# Side-chain substitutions in a minibinder against a hemerythrin-like protein

The target was a hemerythrin-like domain-containing protein from Pseudomonadota, possibly represented here by a single domain.

Target sequence: MNIINQLKQDHAHLQEMLRLLDEHLHHNELDLGLIKETLAYIGDYAERYHHPMEDRLLNHLSQHNPRLTKLYHHLQEDHITLEAQSNQIREQLEAIEMSTVVPMDEFRKSLLLWVAAQQRHLHYEDQYMLPVAEHDLRLYPENFDWPLPPNVGLITQYQSLTRDLRSS

The site was a largely helical surface mixing charged, polar and hydrophobic side chains. The starting design, a 65-residue minibinder, laid two helices across it.

Starting sequence: LEGLTLEELRARFRELFAELRRLMDSSNGDDKPAYSRAVNALADDMEAIQNERDRRVAEIVEEAA

A model of the two together, with the target as the first chain:
């Protein structure tokens, strides 16, 4: 599987998870355990696996297509911002778990803003970056030293979480 | 917002997202309508920033074409 097809599949997985999380966030009651597991999954998949792979590709493209360097830099900065926001959300959840007073409407708002930011970021990559990257890699092939694919545990976790989000 | 660079827009969004956490952390249940108005105002401002970022990304791609 080439790098561009793998990145497209990663985006499809993340977008479906984000869509389902968004649907759950509109319910009257939030399942904090399910949200916690979903945030952990997105952190492991997006932040530890997917973003580092994309950042290597974006560095390669910056060297070979300087006309779009502003876009590539913007996308790399988005990875930093999204990870900081997800860390803040995990800290908010921990604080809620330790308290008898739970500001659930505000926590819901934070999560919806973060989900929307993630969805916007993936949309920029799908619409603007991946088509350019596919073309540029034909012109400037490079053998990327890919990290190992997500292990079987991550695939099973994805399937379990999407099932639980759909039934929530 | 049109007067801010992309980097300034990102920094402003991060500041507002951090302020949202501070409002949640400081909530004691008093004056819930005022608290809710502050949260909604922050959320509205953050959405406006994101809409401007969308426009700027589209401009970057168009100018490079």
């Amino acid at each position: 599987m080439n790098i561009i097809n793998q990145l497209k599949q990663d985006h499809a997985h993340l977008q479906e998870m984000l869509r389902l999380l968004d649907e759950h966030l509109h319910h009257n009651e939030l399942d904090l355990g399910l949200i916690k597991e979903t945030l952990a999954y997105i952190g492991d998949y997006a932040e530890r696996y997917h973003h580092p792979m994309e950042d290597r590709l974006l560095n390669h493209l910056s060297q070979h297509n300087p006309r779009l360097t502003k876009l590539y830099h913007h996308l790399q900065e988005d990875h930093i911002t999204l990870e900081a926001q997800s860390n803040q959300i995990r800290e908010q959840l921990e604080a809620i778990e330790m308290s008898t007073v739970v500001p659930m409407d505000e926590f819901r708002k934070s999560l919806l803003l973060w989900v929307a930011a993630q969805q916007r970021h993936l949309h920029y990559e799908d619409q603007y970056m991946l088509p350019v990257a596919e073309h540029d890699l034909r012109l400037y092939p490079e053998n990327f030293d890919w990290p190992l694919p997500p292990n079987v545990g991550l695939i099973t976790q994805y399937q379990s979480l999407t099932r639980d989000l759909r039934s929530s | 917002l049109e007067g801010l660079t992309l980097e300034e827009l990102r920094a402003r969004f991060r500041e507002l997202f951090a302020e949202l956490r501070r409002l949640m952390d400081s909530s004691n249940g008093d004056d819930k309508p005022a608290y809710s108005r502050a949260v909604n105002a922050l959320a509205d401002d953050m959405e406006a920033i994101q809409n401007e970022r969308d426009r700027r990304v589209a401009e970057i791609v168009e100018e490079a074409a």

All structures and outcomes described here were computed, and none was measured experimentally.

Binder helix 1 ran from target H74 past Q85 to F107, while helix 2 returned from E106 past R120 to Y128. Throughout, residues numbered up to 65 are the binder's, and higher numbers are the target's. Each mutant was made from, and compared with, the best design so far, termed the reference.

## 1. R21M, M24I and K32Y

With R21M, M24I and K32Y, predicted affinity increased. On helix 1, M21 gave up arginine's salt bridge to target E91 but stayed against Q88 and Q92, while I24 kept E106 and exchanged F107 for Q92. On helix 2, Y32 packed against and hydrogen-bonded to E106, where lysine had made no steady contact. Their separate contributions were unresolved, and all three entered the new reference.

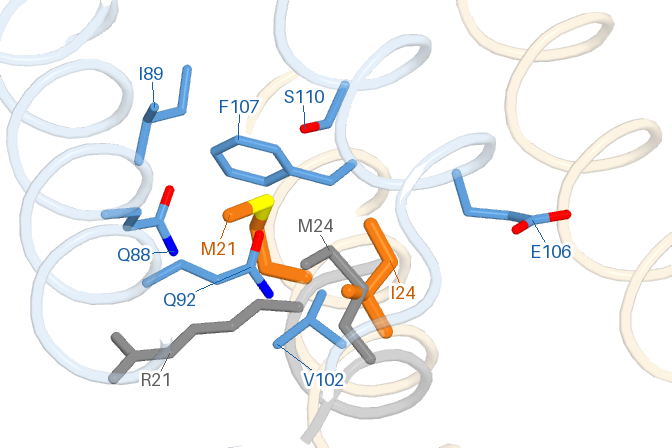
M24I and R21M near target Q88, Q92, E106 and F107, with old side chains in gray, new ones in orange and target residues in blue. Each close-up shows one of several predicted models, with close polar atoms joined by dashes; the discussion ignores those that don't recur across predictions.

## 2. R10Y, L20W and Y32H

The mutant carrying R10Y, L20W and Y32H ranked far worse. Y10 reached target H74 and D78, but lost arginine's salt bridge to E77 and hydrogen bond to T81. The bulky W20 lay against E106 and K109 instead of S110, and H32 let go of E106. Lost charge pairing or crowding in helix 1 may have been responsible.

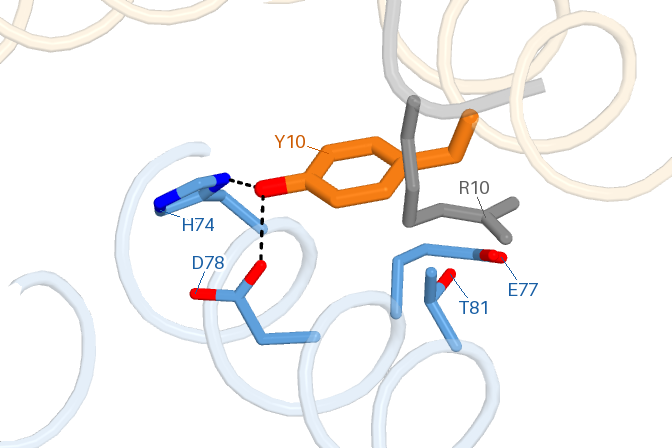
R10Y beside target H74, E77, D78 and T81.

## 3. V57M and I60H

Computed binding went down sharply with V57M and I60H, and no reliable binding mode emerged. In the reference, these helix 2 positions faced a largely hydrophobic patch: V57 rested on target L71, Y124 and Y128, and I60 grazed L68, K70 and L71. A longer or more polar side chain might have fitted poorly there.

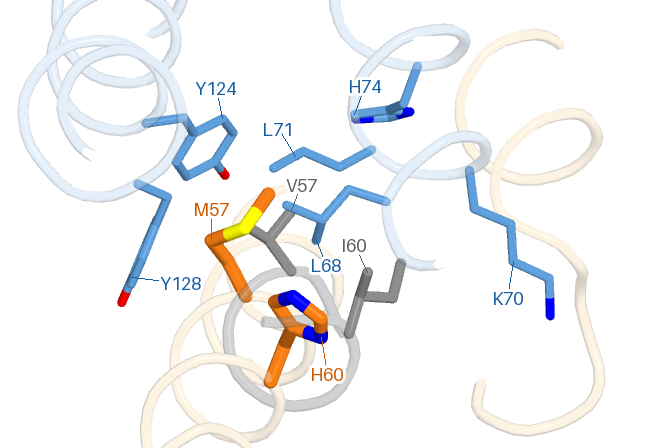
V57M and I60H laid onto the reference pose, near target L68, K70, L71, Y124 and Y128.

## 4. S27G and I60H

Pairing S27G with I60H also scored far below the reference, leaving the binder's placement uncertain. Glycine removed the loop side chain that had touched target P103. The recurrence of I60H cast suspicion on a polar ring beside L68 and L71, although it was not tested alone.

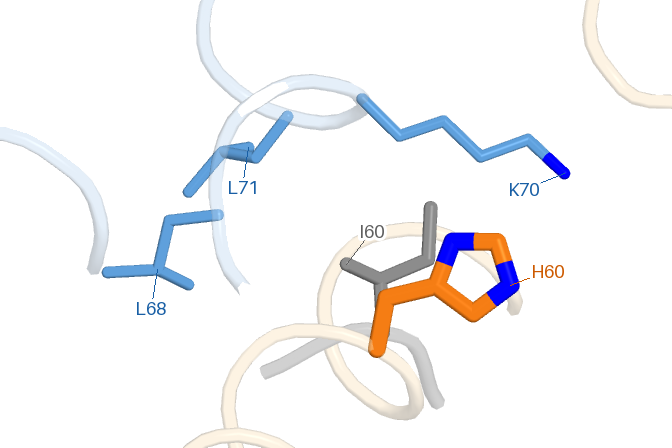
I60H with target L68, K70 and L71.

## 5. I24L and Y32S

I24L and Y32S left predicted affinity essentially unchanged. L24 traded target Q92 for the hydrophobic V102 and F107. S32 made no steady contact, but binder S36 gained a hydrogen bond to E106, and S27 one to the V101 backbone. Either the tyrosine was dispensable or these gains offset its loss.

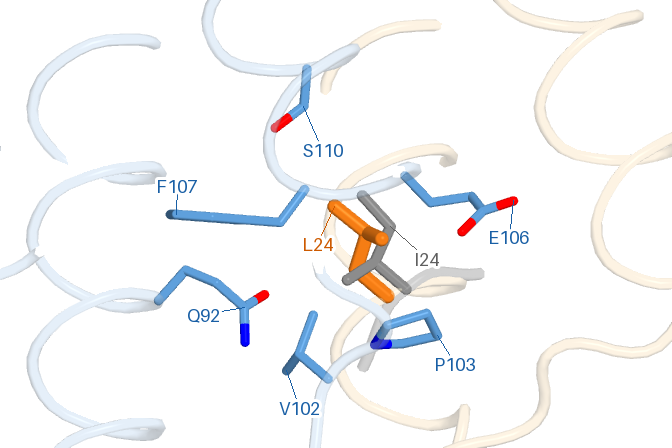
I24L among target Q92, V102, E106 and F107.

## 6. Y35V and A64W

The combination of Y35V and A64W ranked level with the reference. The smaller V35 lost target E106 and only brushed P103, while binder Y32 shifted from E106 toward P103. At the end of helix 2, W64 retained R67 and L68 and added V132 and H135. Gains at one end may have balanced losses at the other.

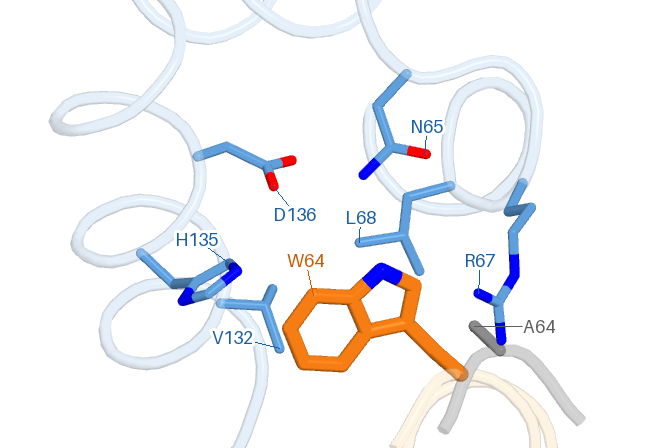
A64W near target R67, L68, V132 and H135.

## 7. I24M and V39I

Together, I24M and V39I underperformed in silico. M24 still met target Q92 and E106, and I39 still met E106 and K109, though binder S27 lost P103. Such similar contacts did little to explain the decline.

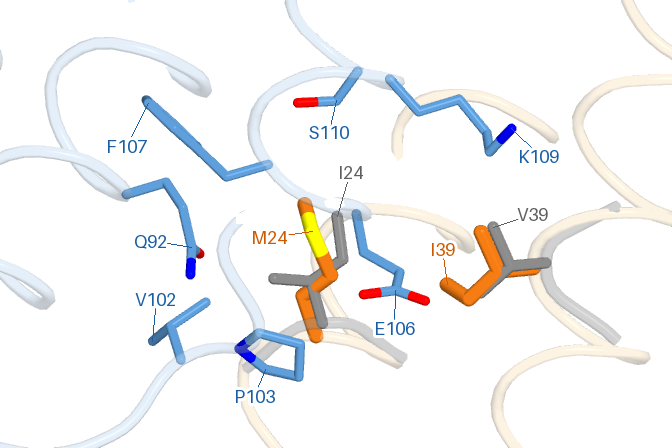
I24M and V39I near target Q92, P103, E106 and K109.

## 8. E7D, E47F and V61L

Predicted affinity decreased greatly with E7D, E47F and V61L. D7 scarcely reached target H74. F47 replaced a salt bridge to R120 with packing on L113 and A116. L61 added L71 to its Y128 contact, but binder V57 lost Y128 and A64 its packing on R67. The missing charge pair and disturbed helix 2 packing were both plausible causes.

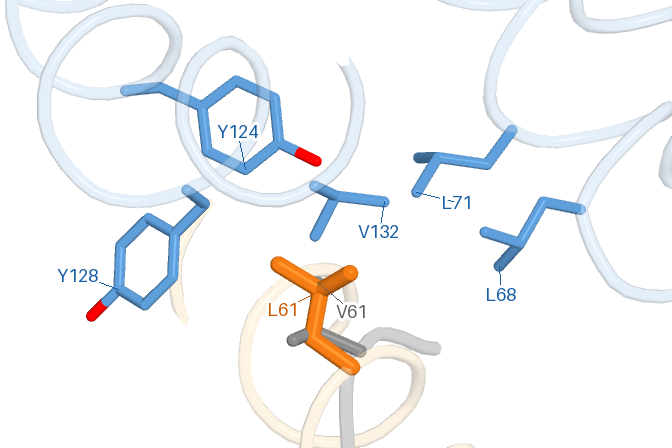
V61L beside target L71, Y124 and Y128.

## 9. L6D and F17Y

Computed binding went up with L6D and F17Y. Like leucine before it, D6 lay against target H74. Y17 kept Q85, relinquished Q88, I89 and W114, and packed on S110 while hydrogen-bonding to its backbone. Binder R10 and R14 also gained hydrogen bonds, to H74 and the E77 backbone respectively. The tyrosine hydroxyl may have anchored helix 1, although its effect was not isolated. Both substitutions were carried into the new reference.

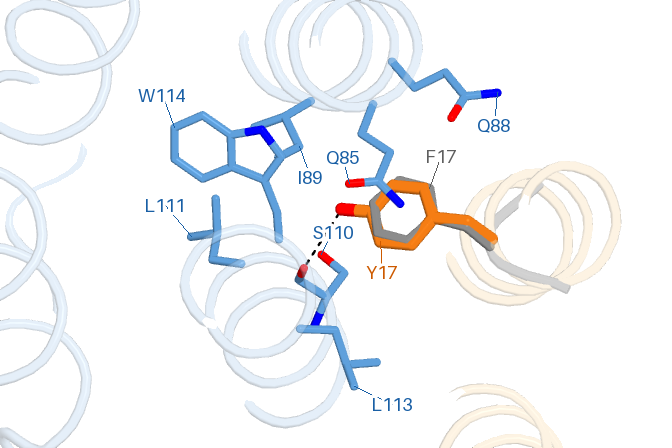
F17Y among target Q85, Q88, I89, S110 and W114.

## 10. D54E and V57M

The D54E and V57M mutant scored far below this reference. E54 kept the salt bridge to target R120, but hydrogen-bonded to H123 and Y128 instead of Y124. M57 added L71, while the distant binder Y17 lost S110. Longer side chains on helix 2 may have unsettled the fit of helix 1.

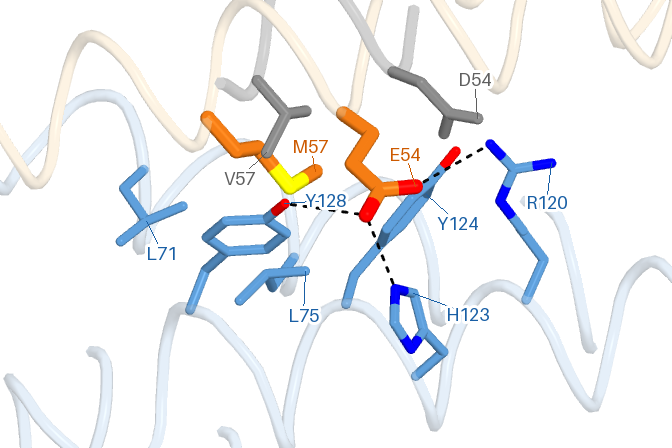
D54E and V57M near target L71, R120, H123, Y124 and Y128.

## 11. D54E, A58G and E62K

Introducing D54E, A58G and E62K lowered predicted affinity substantially. E54 again paired with target R120 without hydrogen-bonding to Y124. G58 barely reached Y124, and position 62 had no steady contact in either form. Binder R10 and R14 lost their hydrogen bonds to H74 and E77. Glycine, which favors helices less than alanine, may have compounded a poor glutamate fit.

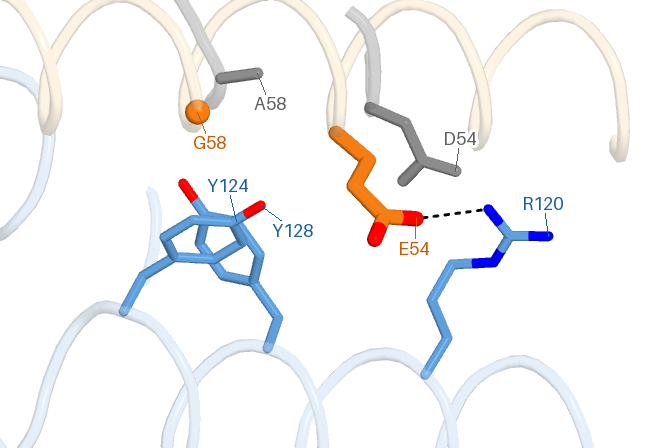
D54E and A58G beside target R120, Y124 and Y128.

## 12. F13Y, Y32R and V57M

F13Y, Y32R and V57M produced no clear change in computed binding. Y13 stayed on target T81, and R32 replaced tyrosine's hydrogen bond to E106 with a salt bridge. M57 kept Y124 but left Y128 for L71 and H74. Methionine at 57 could therefore be accommodated, at least with these partners.

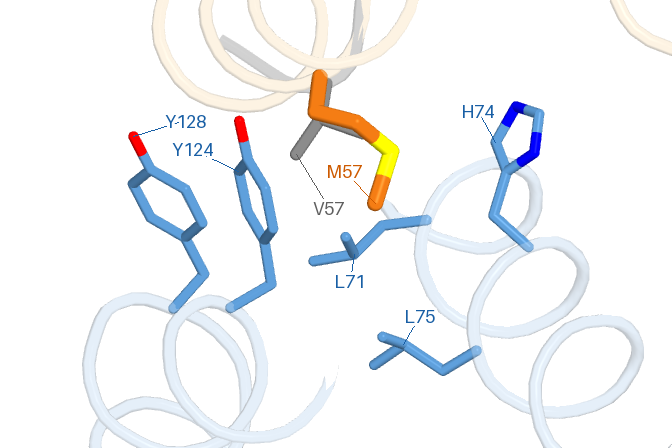
V57M among target L71, H74, Y124 and Y128.

## 13. V57M and A65L

Combined with A65L, V57M ranked far worse than the reference. M57 again left target Y128, reaching L71, H74 and L75, and the terminal L65 only skimmed R67 and V132. Binder R14 lost its bonds to E77, and D25 its hydrogen bond to Q92. Since M57 had been tolerated in mutant 12, its length alone could not explain the result.

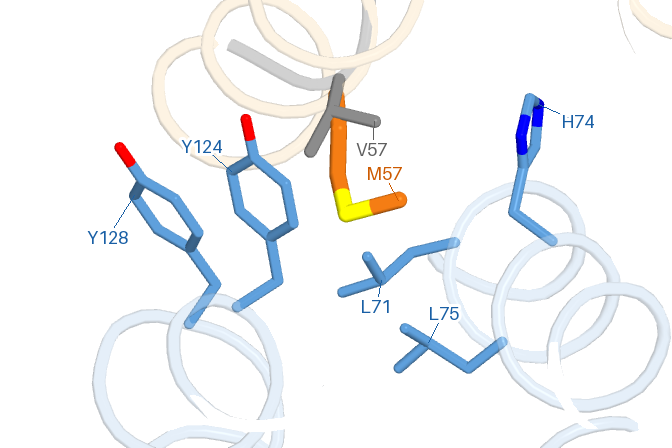
V57M with target L71, H74, L75, Y124 and Y128.

## 14. N40W and V61Y

Predicted affinity decreased with N40W and V61Y. W40 packed on target K109, which asparagine had hardly touched, and Y61 added V132 to Y128. Meanwhile, binder V39 lost K109 and R53 lost Y124, suggesting that the larger rings gained contact at their neighbors' expense.

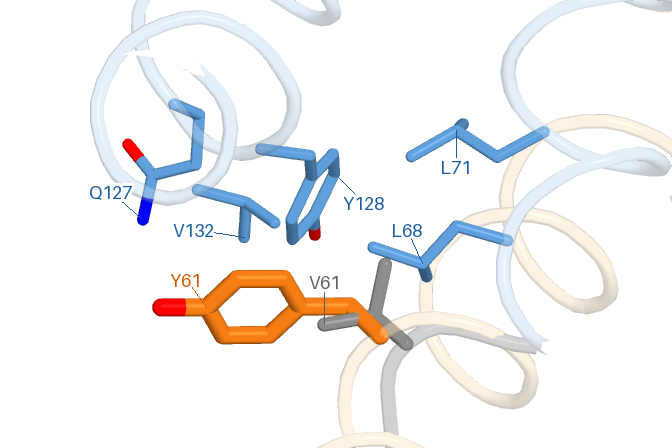
V61Y beside target Y128 and V132.

## 15. D54E and A58G

D54E with A58G underperformed by a wide margin in silico, and the binder shifted on the target. E54 retained the R120 salt bridge but hydrogen-bonded to H74 instead of Y124, bringing its negative charge close to D78. G58 made no steady contact, and binder R10 and R14 lost hydrogen bonds. The large decline in mutant 11 thus did not require E62K.

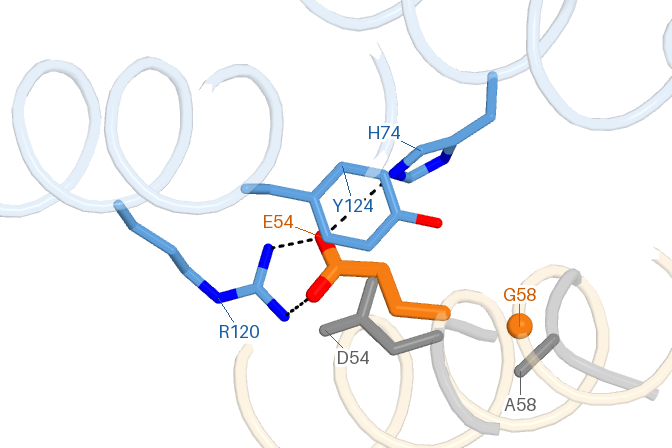
D54E and A58G near target H74, R120 and Y124, with the reference binder laid onto the new pose.

## 16. S27G and Y32R

S27G and Y32R scored about the same as the reference. G27 loosened the loop's contact with target P103, and R32 again formed a salt bridge with E106. Tolerance of glycine here strengthened the inference that I60H had been the liability in mutant 4.

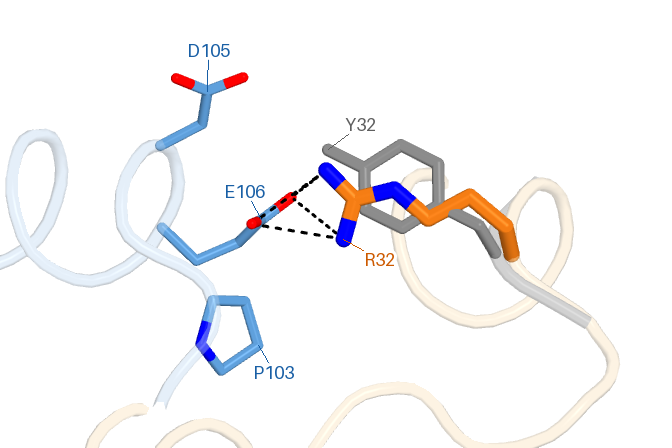
Y32R beside target P103, D105 and E106.

## 17. A18D, M21Y and D54A

With A18D, M21Y and D54A, computed binding went down steeply, and no dependable complex was modelled. D18 put a charge where alanine had grazed target Q88. Y21 substituted a rigid ring for the flexible methionine amid Q88, I89, Q92 and S110. A54 could neither pair with R120 nor hydrogen-bond to Y124. Any of these might have contributed.

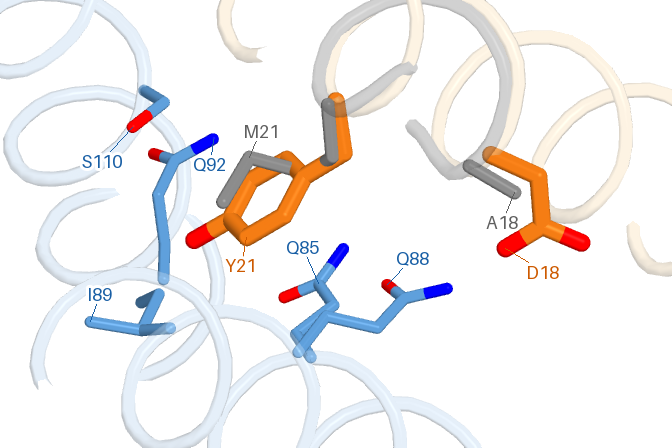
M21Y and A18D laid onto the reference pose, near target Q85, Q88, I89, Q92 and S110.

## The resulting design and the target's preferences

The best design was mutant 9, carrying L6D, F17Y, R21M, M24I and K32Y. It ranked far better than the start, with a confidently predicted interface.

Final sequence: LEGLTDEELRARFRELYAELMRLIDSSNGDDYPAYSRAVNALADDMEAIQNERDRRVAEIVEEAA

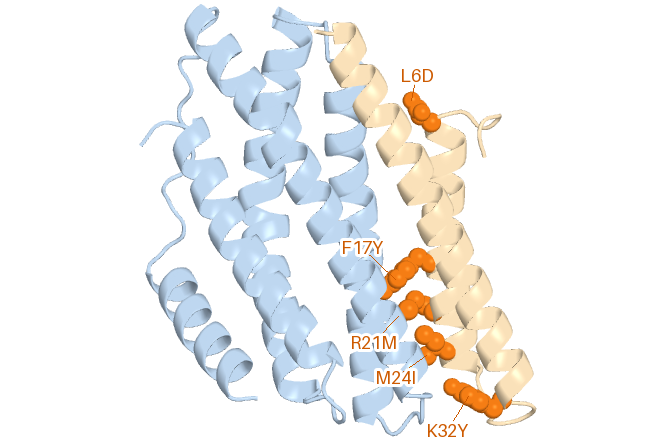
The whole final complex, with the target in pale blue, the binder in pale orange and side chains differing from the start as orange spheres.

On helix 1, the predictions favored arginines at 10 and 14 facing the acidic target E77, and tyrosine at 17 reaching the S110 backbone, introduced alongside aspartate at 6. Medium-sized hydrophobic side chains suited L20 against S110, M21 near I89, and position 24, where isoleucine or leucine served. Position 32, beside E106, was permissive: mutants with serine or arginine matched those with tyrosine.

On helix 2, the predictions favored acidic E47 and D54 around target R120, with R53 opposite D78. The short aspartate at 54 also hydrogen-bonded to Y124, and every mutant replacing it ranked far worse, even when glutamate preserved the charge. Compact aliphatic residues at 57, 60 and 61 suited the patch around L71, Y124 and Y128, where methionine at 57 was unreliable.

The predictions argued against histidine at 60, glycine at 58, larger residues at 61, and new aromatic rings at 10, 20, 21, 40 and 47, although each was tested only in combination. Overall, they favored preserving charge pairs and hydrogen bonds over adding bulk to reach more of the target.